The target was a nuclear transport factor 2 family protein from a Flavobacteriaceae bacterium.

Target sequence: MKKLFLILLLIVASCQDKPIKNEAPLSGIIDQQNEKTTIVNEAPLSGIIDQQNEKTIIVEKLAQGYVDGKFEVAEAYFTEDGIHRVNDAEYTTEEIIAGYNFHSVLFDDIKHNDPWVTTMIYNNGQVFTNQWARWTGKSKITNEEHQIYFYCAWEWNGEKIIGTSCYFDTTIFESETQRYQEFLEVQLGL

Starting minibinder sequence: KKLDFDFVENLFDKVEEIVKDEELKKKLKELREKFKKNSAGNGPYSVAMIFPLMSLVAKVLKQ

Predicted starting complex, target first:
Amino acid sequence: MKKLFLILLLIVASCQDKPIKNEAPLSGIIDQQNEKTTIVNEAPLSGIIDQQNEKTIIVEKLAQGYVDGKFEVAEAYFTEDGIHRVNDAEYTTEEIIAGYNFHSVLFDDIKHNDPWVTTMIYNNGQVFTNQWARWTGKSKITNEEHQIYFYCAWEWNGEKIIGTSCYFDTTIFESETQRYQEFLEVQLGL
Amino acid sequence: KKLDFDFVENLFDKVEEIVKDEELKKKLKELREKFKKNSAGNGPYSVAMIFPLMSLVAKVLKQ
């Protein structure tokens, strides 16, 4: 006696057709119901993906703040003790805001192209807003255009963001930071 | 890539000579005090410690 009711509804019959016929008979061989039962996956790392969630909209606005060189807008949502990562490097909230604002010192015309932003609400209670886009910017020093694909996860606890994890190639940011330091050495007689 | 202590001190000295905006002066002093606390062990500064400084220097140069 296996009742899908206890598992909640799952609609993906084509994705789960694999083991039905060749299993040893159970007296609880899945009782056929006259109507399709929708089963919701209750696994703790499953859940709902919601593009129109308010958190998705908030992250899109914060990303626009970054693009505009005004990432201080994130202070309203970041916890003071938040933990932020770029690849393996870890930053405080103050450091990540300053760091992302420094991108606008190095580059003109920063854009997030073809953004793909959505919020995942896991059954275990975790909430992440996931953001993919193609970053473009023009070096202020070389006038060269650059393109970087990136992904960021924005981790929520209630109505606050307790951390971000962003993954992208940092090579151009590192090289342009070095050029900026050399510029300062000349400009300021250092 | 690591921030040299002498470079940071020279940068603060030069920027403090030219800053005119009172809010930027205040932010510069506060940031310099944070750097003094972090330099108590005389270790190199991380790139993450540079970012607030470079952002503030850029603002001073545009004042």

All structures and binding outcomes below were predicted computationally, and none was measured experimentally.

The first candidate carried V15A/F51D. In the starting design, which served as the initial reference, V15 grazed target L188 and F51 lay against target G99 and F102. Predicted affinity fell sharply, and the candidate could not be placed reliably on the target. Putting a charged aspartate on a nonpolar surface was a plausible cause, although the two substitutions were not separated.

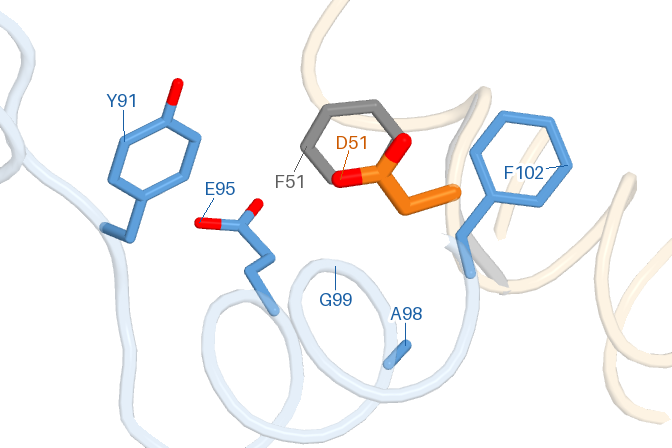
F51D overlaid on the reference pose near target Y91, E95, A98, G99 and F102, with the old side chain gray, the new one orange and target residues blue. These views use one predicted model apiece and draw its polar contacts as dashes; the discussion ignores those that don't recur across predictions.

A58V changed an alanine in the binder's third helix that rested on target V105. The candidate was a poorer predicted binder. Valine kept that contact and reached target Y180, but the pose shifted. Its branching close to the backbone may have fitted this helical site poorly.

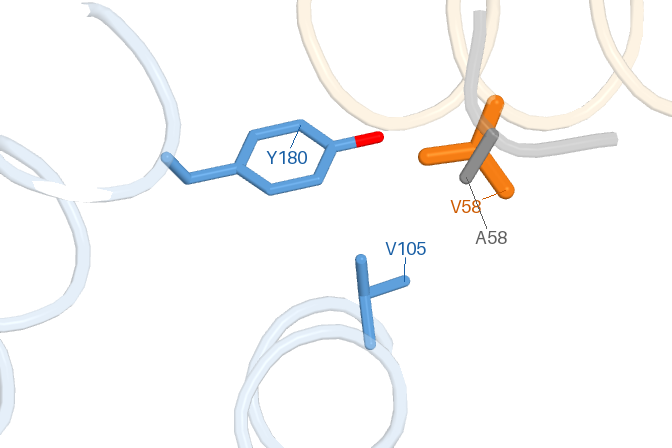
A58V with target V105 and Y180.

In L11I/K34D, the original leucine on the first helix contacted target L184 and L190, while the lysine on the second had no persistent partner. The pair was expected to reduce affinity. I11 only brushed target L188 and L190, and D34 made no lasting contact, though binder V15 settled against L188. Looser packing at position 11 may have been responsible, but neither substitution was tested alone.

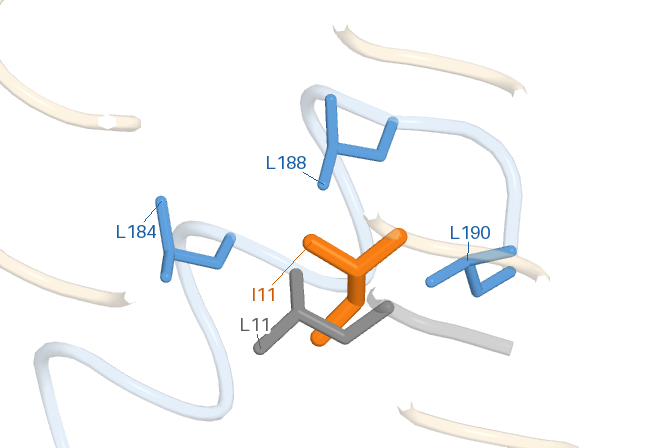
L11I with target L184, L188 and L190.

F7M replaced a first-helix ring that lay on target E185 and L190. By the model, this candidate was less likely to bind. Methionine retained only a marginal contact with E185, the pose moved, and binder A48 lost target Y91. The broad, rigid ring probably steadied the binder in a way that a flexible chain could not.

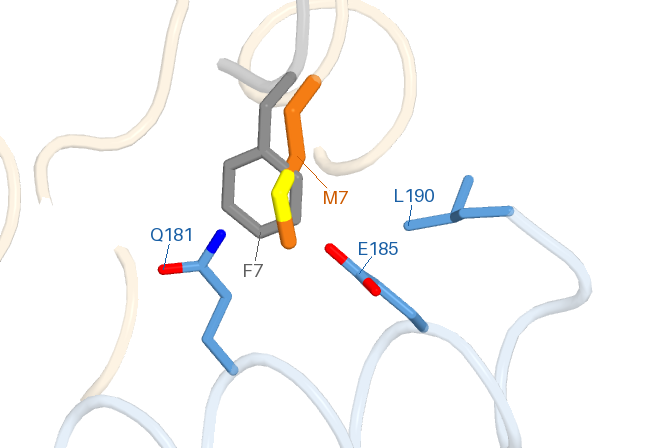
F7M with target Q181, E185 and L190.

P52Q/K59E altered two third-helix residues that lightly touched target A98 and E72, respectively. Predicted affinity was essentially unchanged, and the starting design remained the reference. Q52 sat more firmly on A98, whereas E59 had no regular partner. Either both changes mattered little or their effects cancelled.

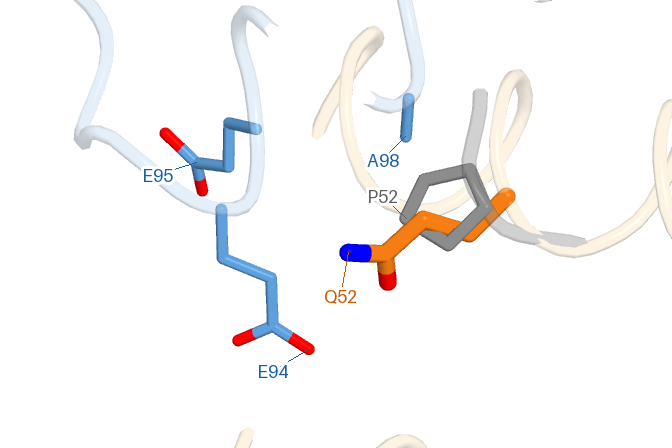
P52Q with target E94, E95 and A98.

The next candidate, K14E/K34E, replaced a first-helix lysine that lay against target L190 and the lysine at position 34, which had no stable contact. It was expected to be a much weaker binder, and no reliable pose emerged. Two charge reversals may have been unfavorable against a target site bearing several glutamates, or the loss of the L190 contact may have mattered more.

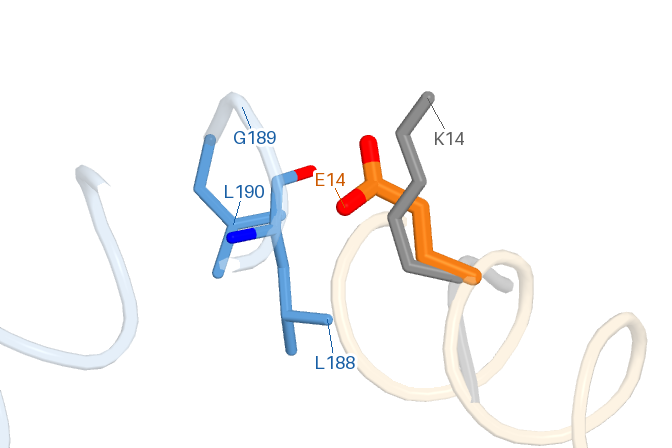
K14E overlaid on the reference pose near target L188, G189 and L190.

K14I changed only the lysine lying against target L190. Predicted affinity dropped steeply, again without a dependable pose. Neither an acidic nor a branched hydrophobic residue had therefore stood in for K14. Its long aliphatic stem may have been needed to reach L190, and its charge may have complemented the carboxylate at that end of the target chain, although no such salt bridge was modelled.

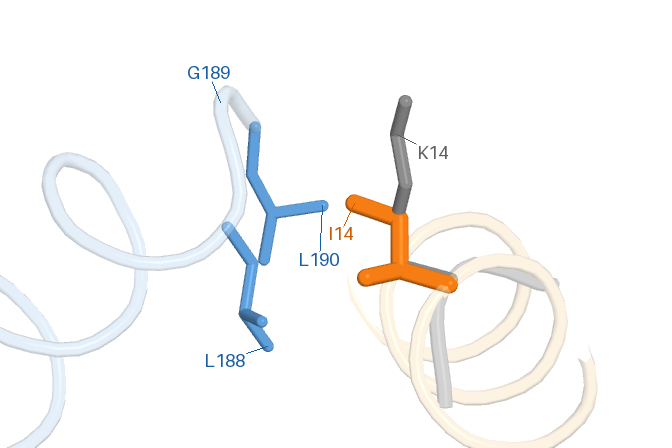
K14I overlaid on the reference pose near target L188, G189 and L190.

F51W enlarged the third-helix ring that covered target G99 and F102. It was expected to enhance affinity greatly, and the candidate became the reference. Tryptophan kept both contacts, extended to target H103 and F173, and formed a hydrogen bond with target T177. Because glycine has no side chain, G99 probably left a hollow that the larger ring filled better. A preference for aromatic bulk was also consistent with the earlier loss when aspartate occupied this position.

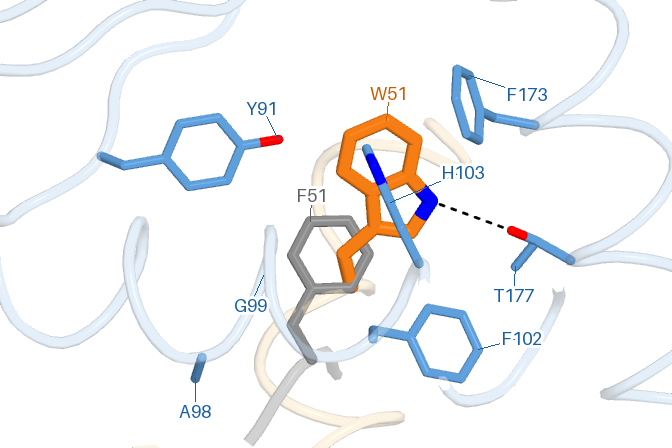
F51W with target Y91, A98, G99, F102, H103, F173 and T177.

L3K/P52L was built on this new reference, in which loop residue L3 contacted target Q181 and P52 contacted target Y91 and E95. The candidate was about equally likely to bind, by the model, and was not retained. K3 lost Q181, and L52 lay against target E94 and E95. Binder N10 gained target L190 and binder A48 gained E95, while W51 exchanged target H103 and F173 for Y91. These gains and losses apparently balanced.

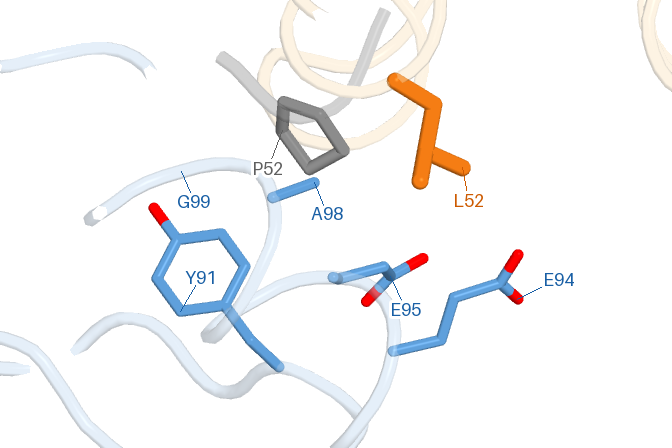
P52L with target Y91, E94, E95, A98 and G99.

In D4Q/S55I, the first-helix aspartate had no persistent contact, while the third-helix serine touched target A98 and F102 and formed a hydrogen bond with the A98 backbone. Predicted affinity rose, and both substitutions were carried forward. Q4 remained unengaged, whereas I55 gave up the hydrogen bond and covered target A98, N101 and F102. The pose shifted: W51 gained target Y91 and E95 and left H103, binder A48 gained E95, and binder L3 left Q181. Binder E30 also moved away from the like charge of target E94. Added nonpolar packing and reduced repulsion were both plausible explanations, and the gain could not be assigned to either substitution.

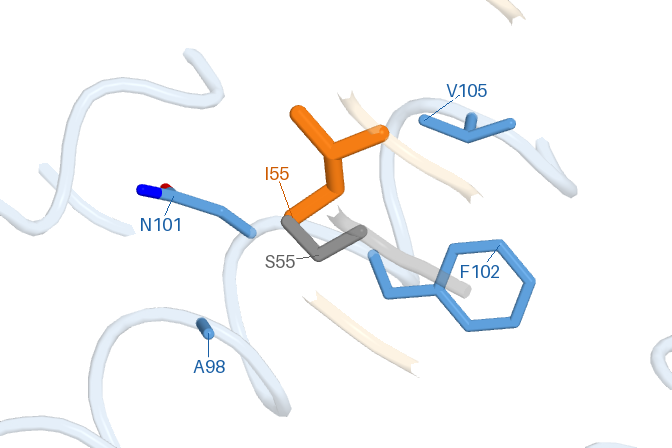
S55I with target A98, N101, F102 and V105.

M54L/A58Y changed two positions a turn apart on the third helix. M54 had contacted target F102, Y180 and L184, and A58 had contacted target V105. The candidate was a better predicted binder and became the reference. L54 lay against target F102, Y180 and Q181, Y58 spanned target V105 and K140, and the backbone of each formed a hydrogen bond with Y180. A close approach between the positive charges of binder K62 and target K140 disappeared. Unlike valine, tyrosine is unbranched at its first side-chain carbon and may have added surface without crowding the helix, though its contribution was not separated from that of L54.

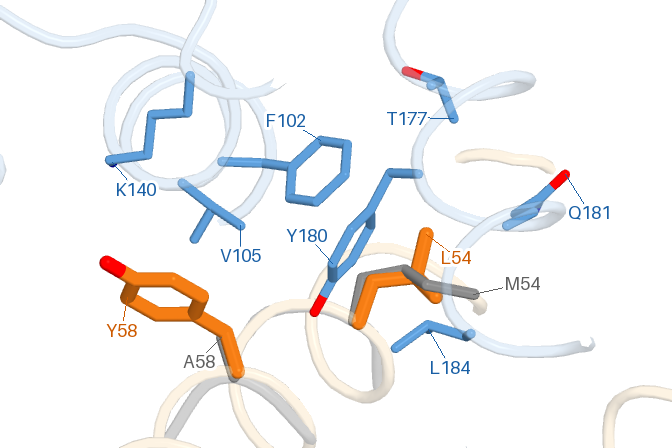
M54L/A58Y with target F102, V105, K140, T177, Y180, Q181 and L184.

I50V shortened a third-helix residue that just reached target Q181. Predicted affinity stayed about level, and the reference was kept. V50 had no lasting contact and binder L54 lost Q181, while binder I55 gained target V105. Position 50 appeared peripheral enough to tolerate the loss of a methyl group.

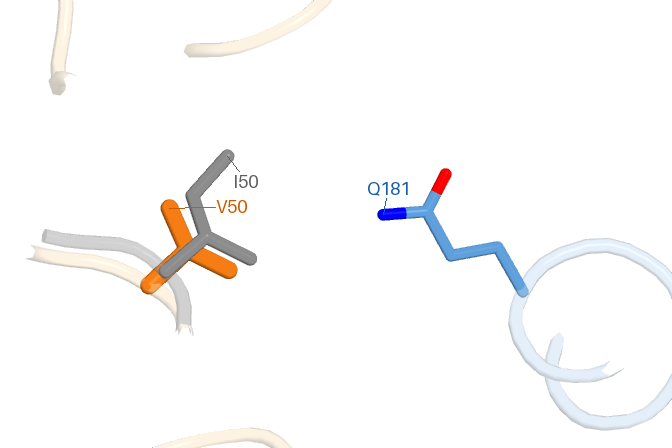
I50V with target Q181.

V8M replaced a first-helix valine that did not consistently touch the target. The candidate was expected to be a weaker binder. Methionine also stayed out of the interface, and binder L54 lost target Q181. The contacts did not clearly explain the decline, which may have reflected disturbed packing between the binder's own helices.

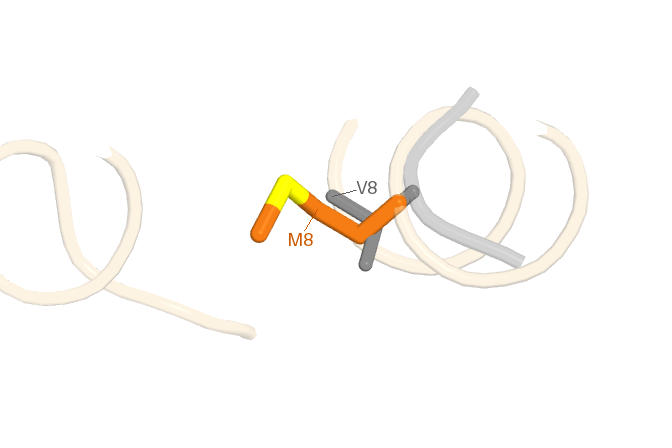
V8M, with no target residue near enough to be drawn.

K34R/P52K was made on a reference in which K34 had come to form a salt bridge with target E94 and P52 rested on target A98. The pair was expected to reduce affinity. R34 kept the salt bridge and K52 formed its own with the same glutamate, but position 52 left A98 and binder A48 lost target Y91. Additional charge pairing at an already paired glutamate may not have repaid the lost packing.

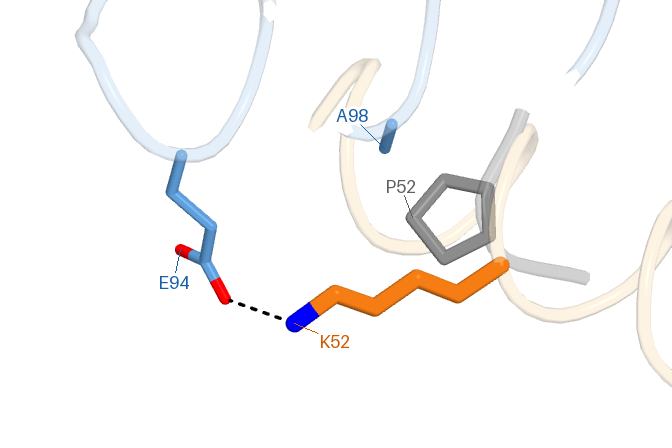
P52K with target E94 and A98.

K34R alone replaced the lysine paired with target E94. Predicted affinity showed no appreciable change, and the reference stood. Arginine preserved the salt bridge, suggesting that either basic residue could serve here. This also pointed to P52K, at least in combination with R34, as the source of the preceding decline.

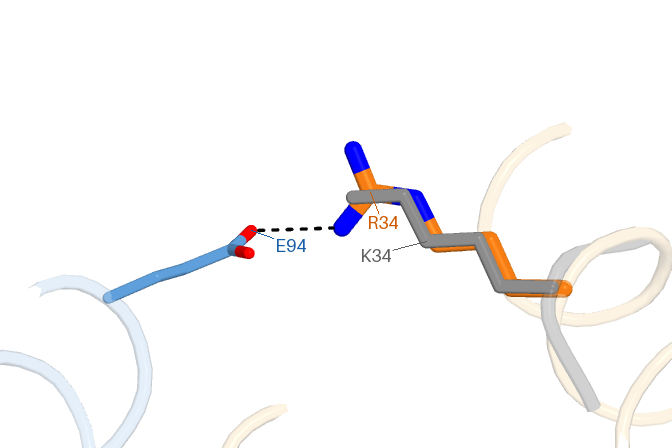
K34R with target E94.

The best design carried D4Q/F51W/M54L/S55I/A58Y. It was a far better predicted binder than the starting design, and its interface was modelled with confidence.

Final sequence: KKLQFDFVENLFDKVEEIVKDEELKKKLKELREKFKKNSAGNGPYSVAMIWPLLILVYKVLKQ

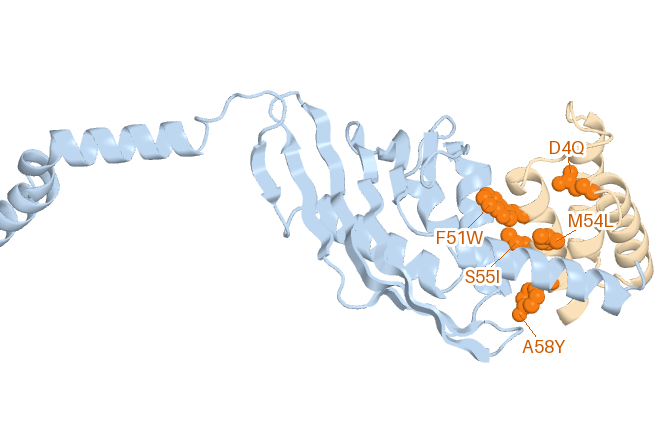
The final complex, with the target pale blue, the binder pale orange and side chains that differ from the start shown as orange spheres.

Overall, the predictions favored a largely nonpolar interface carried by the binder's first and third helices. The clearest gain came from a large aromatic residue at position 51. In the final model, W51 covered target Y91, E95, A98, G99 and F102, although its earlier hydrogen bond to T177 was no longer evident. Further along the helix, the favored arrangement placed L54 and I55 against target F102 and Y58 over target V105 and K140, each introduced as part of a pair. Binder A48 and V57 added contacts with target Y91 and L184, respectively. On the first helix, the predictions favored keeping aromatic F7, aliphatic L11 and long, basic K14 around target L190. Position 34 accepted lysine or arginine opposite target E94.

The predictions disfavored replacing K14 with glutamate or isoleucine, methionine at position 7 or 8, and valine at position 58. Aspartate at 51, isoleucine at 11 and acidic residues at 34 were also suspect, though each appeared only alongside another substitution. Position 52 tolerated glutamine or leucine in the pairs tested, but lysine there was best avoided where its salt bridge came at the expense of nearby packing.